Q: The target is a bacterial GSKIP domain-containing protein: MRHVADIPHPDMKLTLLAWNGKYLLKCEQGSLEQTYKVSEMDLLGSDAELPKLLDDAFVAAVLRRFAEMRADFAAALERQDLV

The starting antibody Fv, numbered sequentially along each chain, is: VH: EVTLKESGPALVKPTQTLTLTCTFSGFSLSTEFIAAGWIRQPPGKALEWLANIYTSFKNRYNPSLKNRLTISKDTSKNQVVLTMTNMDPVDTATYYCARIRWPALDVWGQGTMVTVSS VL: DIQMTQSPSSLSASVGDRVTITCLASEDIIDDLAWYQQKPGKAPKLLIYAADNLESGVPSRFSGSGSGTDYTLTISSLQPEDFATYYCQQSLHSLYTFGGGTKVEIK

This is the structural model for those sequences.
Amino acid sequence: MRHVADIPHPDMKLTLLAWNGKYLLKCEQGSLEQTYKVSEMDLLGSDAELPKLLDDAFVAAVLRRFAEMRADFAAALERQDLV
Amino acid sequence: EVTLKESGPALVKPTQTLTLTCTFSGFSLSTEFIAAGWIRQPPGKALEWLANIYTSFKNRYNPSLKNRLTISKDTSKNQVVLTMTNMDPVDTATYYCARIRWPALDVWGQGTMVTVSS
Amino acid sequence: DIQMTQSPSSLSASVGDRVTITCLASEDIIDDLAWYQQKPGKAPKLLIYAADNLESGVPSRFSGSGSGTDYTLTISSLQPEDFATYYCQQSLHSLYTFGGGTKVEIK
């Protein structure tokens, strides 16, 4: 797996990676992670277009999903008395 | 090997506008993504966050000061700039710039002392 | 706005002591907590990020722990170079807040 770039964001860690013919956009908040994969062939072998995917709409959707994921995981832990 | 250096006036009169510059070395603002912030510390007191700038995302400001603060970058000079309006003696502090690697400030400049006095 | 309450505000300790410093957040900050060391006349230095991750080059006697609203910095065996002021900092919701600081002095 090759590291392509770190993209600083105020609310999450964003990392661009390359692996097995794909580019990966990895988003992390604490114990939670979202990874989006796109074929290198679909981007004509260029990673210069990957940061453009991080527009306001997409970023807002990623952050909304983290909030939902955190609530669901916390509830699951609570139901099992692991908190 | 990334270093930051603050520069600006040591003395400012009340009501004047302060402009501080943070110069990066070992890192290129024109070719790399950045996040950087400004923090101040009055003599003998705690740290206070002022503002953050990001290459690809909206700037962030301390809500109690947001009407007075502007953070910007000049990629051709490899600099981040803070402007603070309507300075008052209570704004006397050491001002730091720092690089942000979420969720923390991992590289700090040495700081520059700004005194606001008649 | 998230408030950070850091305690104690100061403490005196001897070389070799175990020192514990606490930060309480007014709401769950989801491990978005850093610890800094500052010596007189110097810029702060990052010690711990994301609650429990040791920054590169920081001695292993420093450790961070906690979750939710309660976070702790521990120095397992205090050294002469550890006498400094320590700050916690949270960054949740893109707004940064520092604790009031803990001054660690030589007894």

A: All the structures and outcomes here are computed predictions, with no laboratory measurement behind them.

Q: What does heavy-chain Ala35Leu do?

A: Ala35, in CDR-H1, rests against Pro8 in a target loop. The replacement is expected to hurt, so the starting design remains the parent. No reliable binding pose emerges for the variant; leucine may need more room than there is beside the proline.

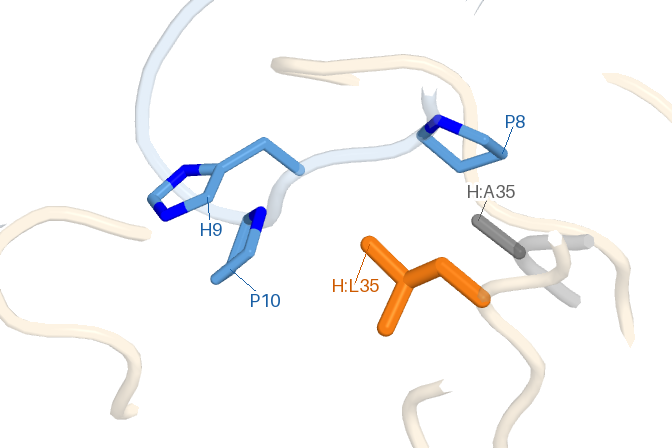
Heavy-chain Ala35Leu beside target Pro8, His9 and Pro10, with the old side chain gray, the new one orange and target residues blue. Here and below, any dashes link polar atoms that lie close in one sampled model; only those that persist from model to model count as bonds in the text.

Q: How about heavy-chain Phe57Ser with light-chain Leu92Gln + His93Asn + Ser94Gly?

A: Phe57, in CDR-H2, lies against target Ile7, Pro8, His9, Pro10, Leu14 and Leu54. In CDR-L3, Leu92 makes no consistent contact, His93 grazes target Asp11, and Ser94 touches Pro10 and hydrogen-bonds to Asp11. Together the replacements are expected to hurt, and the set is dropped. The resulting pose is uncertain. Losing the phenyl ring is a plausible cause, but this design cannot separate the four effects.

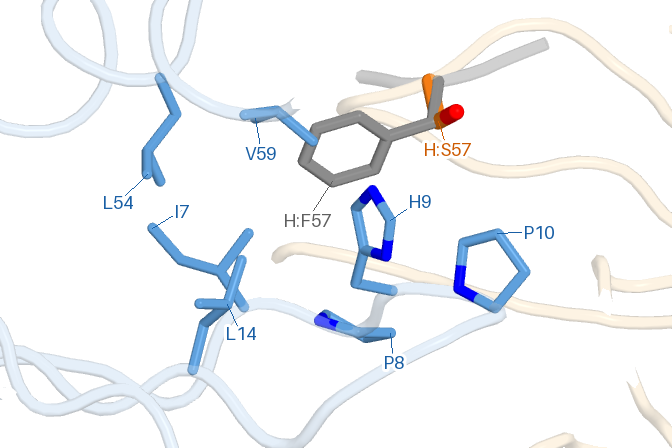
Heavy-chain Phe57Ser with target Ile7 through Pro10, Leu14, Leu54 and Val59.

Q: And heavy-chain Ala35Val?

A: This again changes the alanine touching target Pro8, and it too is expected to hurt. Alanine stays. The variant cannot be placed with confidence, though one inference is that even valine's small branched side chain crowds the site.

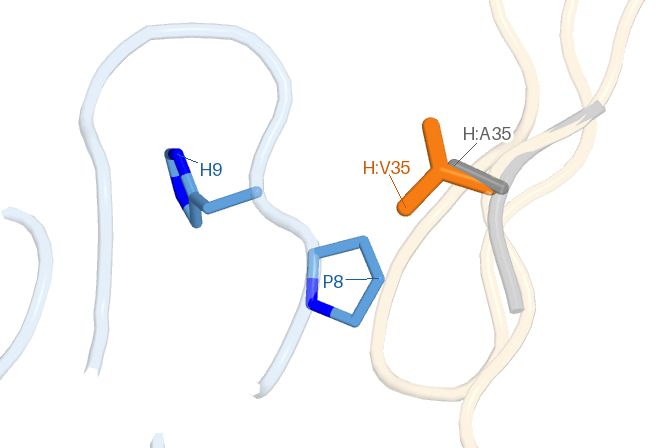
Heavy-chain Ala35Val laid onto the parent's pose, near target Pro8 and His9.

Q: What happens with heavy-chain Ala35Phe?

A: Exchanging the methyl group against target Pro8 for an aromatic side chain is expected to hurt, leaving the parent unchanged. There is no dependable pose to inspect. Since three larger hydrophobic residues all fare worse, limited space is the likely explanation.

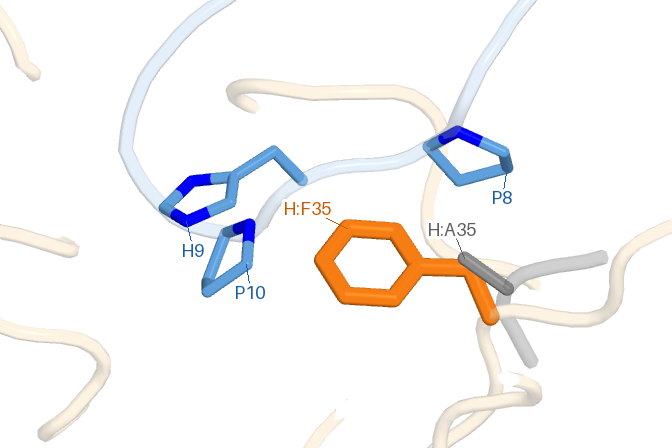
Heavy-chain Ala35Phe next to target Pro8, His9 and Pro10.

Q: What about heavy-chain Ser56Leu?

A: Ser56, in CDR-H2, has no stable contact with the target. Leucine is expected to help, and this design becomes the parent. The new side chain reaches target Ile7, on a strand, and Pro51, on a helix. It probably covers nonpolar surface that the short, polar serine leaves open.

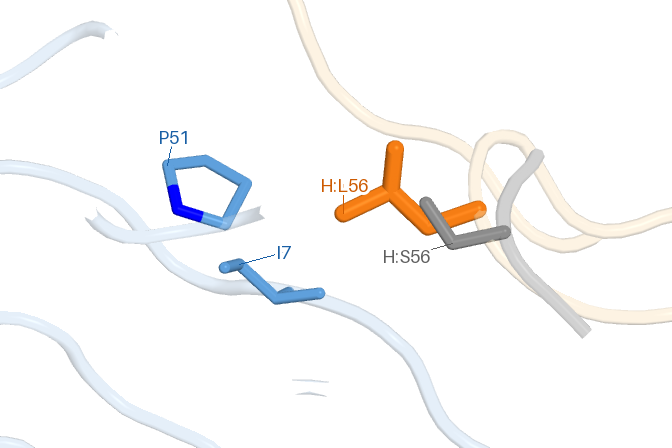
Heavy-chain Ser56Leu with target Ile7 and Pro51.

Q: How does heavy-chain Phe57Ser fare by itself?

A: The ring spans target Ile7 through Pro10, plus Leu14 and Leu54. Its removal is expected to hurt badly, so Phe57 is retained. No trustworthy pose results. Serine presumably lacks both the reach and the hydrophobic surface to cover this patch.

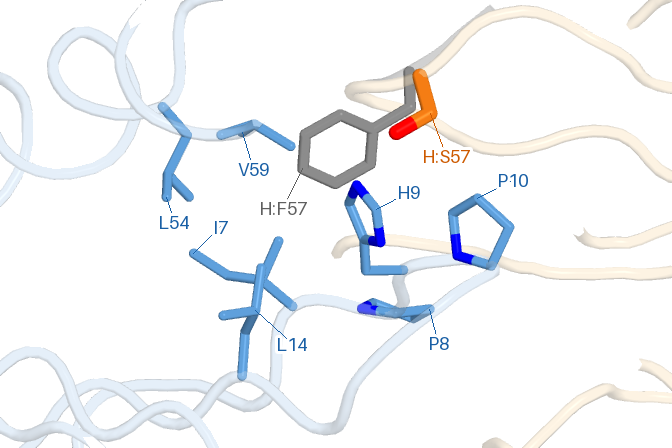
Heavy-chain Phe57Ser among target Ile7 through Pro10, Leu14, Leu54 and Val59.

Q: And light-chain Ser94Gly by itself?

A: In the parent, Ser94 hydrogen-bonds to target Asp11 through both backbone and side chain. The replacement is expected to help and is carried forward. Glycine keeps only the backbone bond, but light-chain His93 gains its own backbone bond to Asp11, and heavy-chain Arg60 now meets target Pro10. Glycine's flexibility may let the loop settle more favorably. The same replacement appears in the earlier rejected set, which shows how a group can hide a useful member.

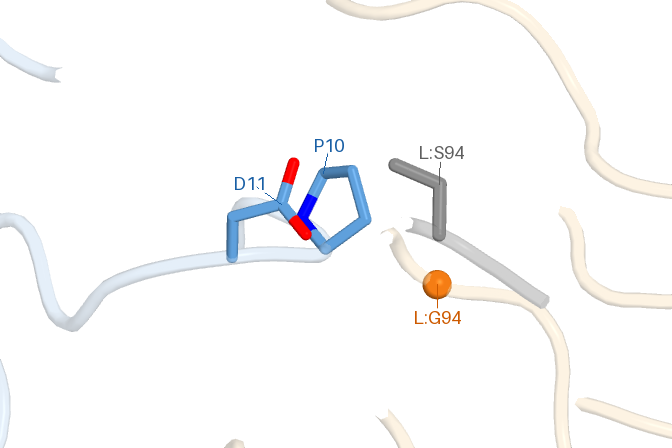
Light-chain Ser94Gly beside target Pro10 and Asp11.

Q: What comes of heavy-chain Phe33Val + Phe57Leu + Trp102Leu with light-chain His93Asn?

A: Phe33, in CDR-H1, touches target Ala5, Ile7 and Pro51, while Phe57 covers its hydrophobic patch. Trp102, in CDR-H3, hydrogen-bonds to the backbone of target Pro10 and lies against Pro10, Asp11, Met12 and Gln29. His93 has its backbone bond to Asp11. This combination is expected to hurt severely and is set aside. Its contacts cannot be assigned reliably. Shrinking three aromatic residues probably sacrifices too much packing, although no single replacement can be blamed.

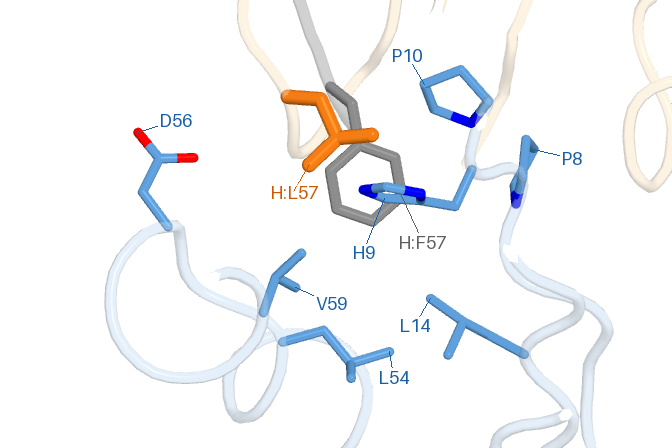
Heavy-chain Phe57Leu with target Pro8 through Pro10, Leu14, Leu54, Asp56 and Val59.

Q: What is the effect of heavy-chain Arg101Lys?

A: Arg101, in CDR-H3, forms a salt bridge with target Asp6. Lysine is expected to make little difference, and the parent keeps arginine. The lysine holds no lasting target contact, which suggests that the bridge contributes little, perhaps because water competes well for these charges.

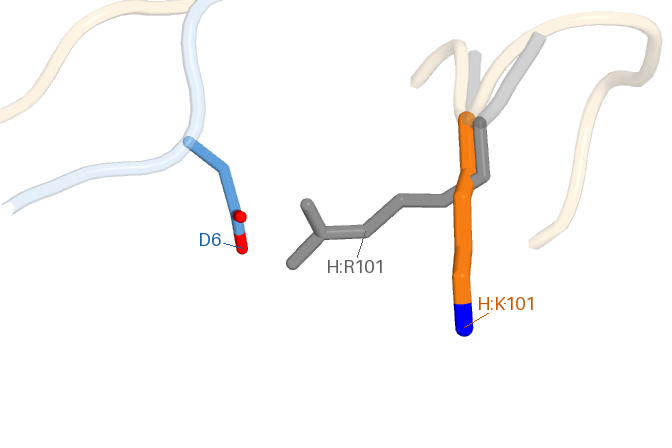
Heavy-chain Arg101Lys and target Asp6.

Q: How about heavy-chain Tyr54Val?

A: Tyr54, in CDR-H2, lies along target Pro8, His9 and Pro10. Valine here is expected to hurt greatly, so tyrosine stays. The variant's pose is unresolved. A broad aromatic face generally suits proline rings, and valine likely cannot span the same stretch.

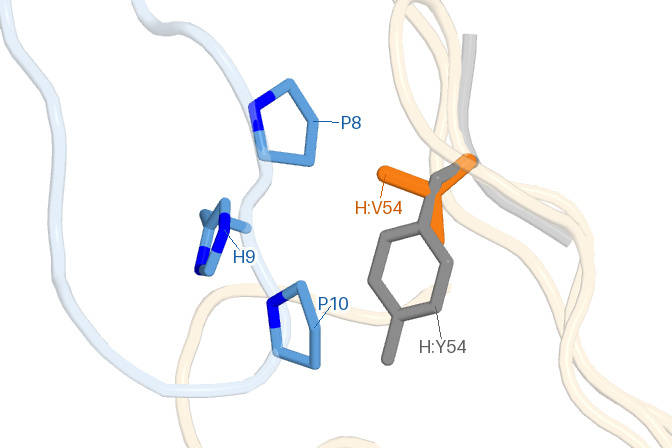
Heavy-chain Tyr54Val alongside target Pro8, His9 and Pro10.

Q: What does heavy-chain Ile34Phe + Phe57Glu + Arg60Ile + Arg101His do?

A: Ile34 brushes target Pro8, Phe57 covers Ile7 through Pro10 and the two leucines, Arg60 touches Pro10, and Arg101 pairs with Asp6. The set is expected to hurt and is not kept. Phe34 and Ile60 preserve the old contacts, while His101 only skims Asp6. Glu57 retains just His9 and Pro10 and sits near the likewise negative target Asp56. Light-chain Gly94 also loses its bond to Asp11. Reduced packing and charge repulsion are plausible contributors, but neither is isolated.

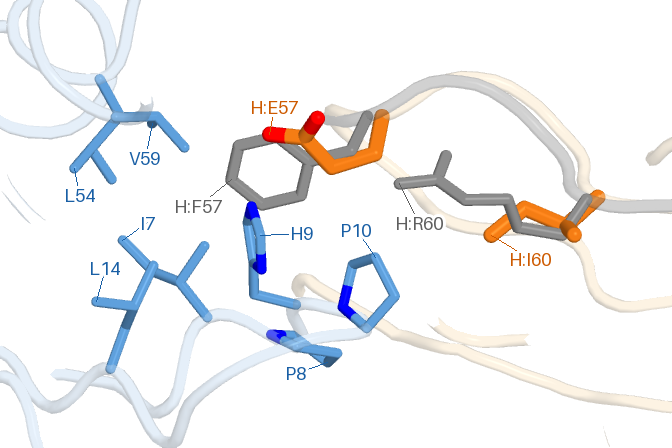
Heavy-chain Phe57Glu + Arg60Ile with target Ile7 through Pro10, Leu14, Leu54 and Val59.

Q: And heavy-chain Phe57His + Arg101Lys + Trp102Glu with light-chain His93Arg?

A: On the target, Phe57 covers the hydrophobic patch, Arg101 pairs with Asp6, Trp102 meets Pro10 through Met12 and Gln29, and His93 bonds to Asp11. Changing all four is expected to hurt a great deal, so the parent stands. No convincing pose is available. Histidine may be too polar for the patch, and glutamate could repel Asp11, but the individual effects remain unknown.

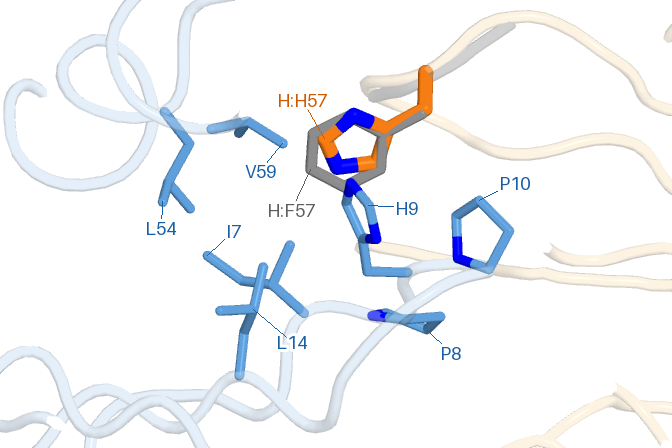
Heavy-chain Phe57His near target Ile7 through Pro10, Leu14, Leu54 and Val59.

Q: What happens with heavy-chain Phe33Tyr + Ile34Val + Asp106Ala and light-chain Asp32Gln?

A: Phe33 sits against target Ala5, Ile7 and Pro51, and Ile34 grazes Pro8. Neither Asp106 in CDR-H3 nor Asp32 in CDR-L1 touches the target consistently. These replacements are expected to help greatly, and all four enter the parent. Tyr33 and Val34 keep the earlier contacts, Ala106 gains none, and Gln32 lightly touches target Asp11 and Gln29. Such small shifts do not explain the size of the gain. Removing two negative charges might suit a site containing Asp6 and Asp11, but the credit belongs to the group.

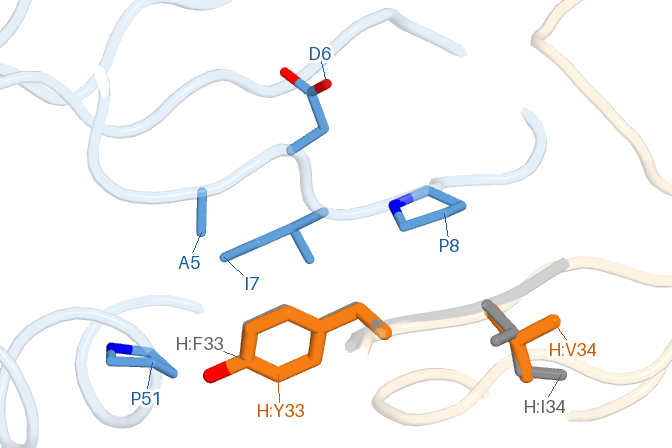
Heavy-chain Phe33Tyr + Ile34Val with target Ala5 through Pro8 and Pro51.

Q: What does heavy-chain Phe57Ser do in this parent?

A: Phe57 still covers target Ile7 through Pro10, Leu14 and Leu54. Serine is expected to hurt, though less than when it is the sole change to the earlier parent, and is not adopted. It touches only Pro10. Heavy-chain Tyr33 picks up target Pro8, but light-chain His93 and Gly94 both lose their backbone bonds to Asp11. The ring may therefore also help position the target loop against the light chain.

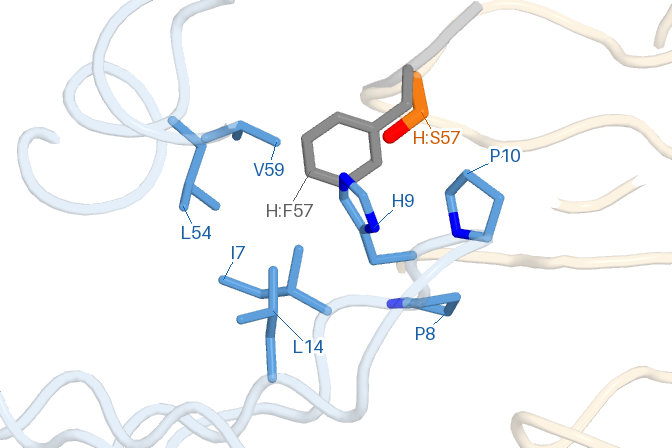
Heavy-chain Phe57Ser shown with target Ile7 through Pro10, Leu14, Leu54 and Val59.

Q: What about heavy-chain Trp102Phe?

A: Trp102 now contacts target Pro10, Asp11, Met12, Lys13 and Gln29, and hydrogen-bonds to the Pro10 backbone. The replacement is expected to be roughly neutral, so tryptophan remains. Phenylalanine gives up the hydrogen bond and Gln29 but still lies against Pro10 through Lys13, suggesting that aromatic packing is what matters most here.

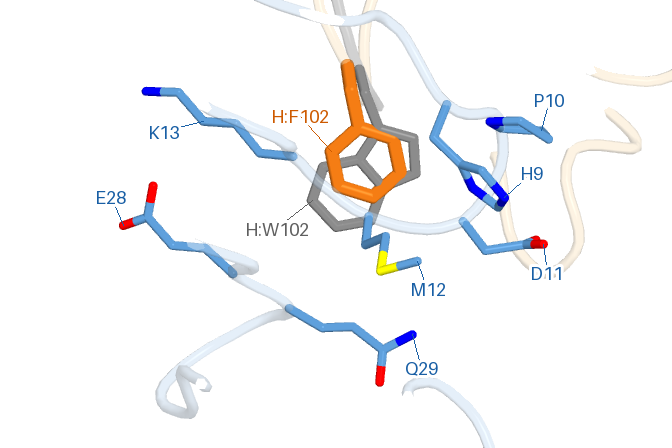
Heavy-chain Trp102Phe with target His9 through Lys13, Glu28 and Gln29.

Q: Which design is best overall?

A: It carries heavy-chain Phe33Tyr + Ile34Val + Ser56Leu + Asp106Ala and light-chain Asp32Gln + Ser94Gly. It is predicted to be far better than the start, with a confidently modelled interface. Its sequence is: VH: EVTLKESGPALVKPTQTLTLTCTFSGFSLSTEYVAAGWIRQPPGKALEWLANIYTLFKNRYNPSLKNRLTISKDTSKNQVVLTMTNMDPVDTATYYCARIRWPALAVWGQGTMVTVSS VL: DIQMTQSPSSLSASVGDRVTITCLASEDIIDQLAWYQQKPGKAPKLLIYAADNLESGVPSRFSGSGSGTDYTLTISSLQPEDFATYYCQQSLHGLYTFGGGTKVEIK

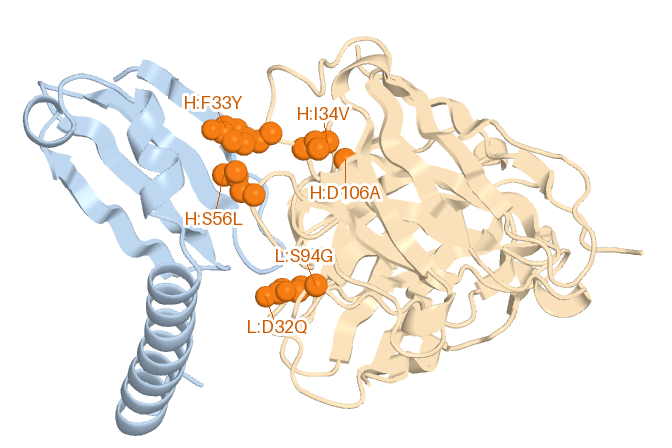
The whole final complex, with the target pale blue, the binder pale orange and side chains that differ from the start as orange spheres.

Q: What does this target want from a binder?

A: The predictions favor aromatic and hydrophobic coverage of target Ile7 through Met12 and the neighboring nonpolar surface. Heavy-chain Tyr54 and Phe57 have the clearest support as anchors. Heavy-chain position 102 accepts tryptophan or phenylalanine, while leucine at 56 joins the aromatic residue at 33 against target Ile7 and Pro51. Heavy-chain position 35 does best as a small alanine.

On the light chain, glycine is favored at 94, where its backbone and that of His93 engage target Asp11. Light-chain Ile30 touches target Arg70, though its importance is untested. Heavy-chain Tyr33, Val34 and Ala106 with light-chain Gln32 are favored as a set, whereas the salt bridge from heavy-chain Arg101 appears dispensable.

On the heavy chain, the predictions argue against enlarging position 35 or trading the rings at 54 and 57 for small side chains. More tentatively, since the evidence comes from combined replacements, they disfavor negative charge at 57 or 102, close to the target's Asp56 and Asp11.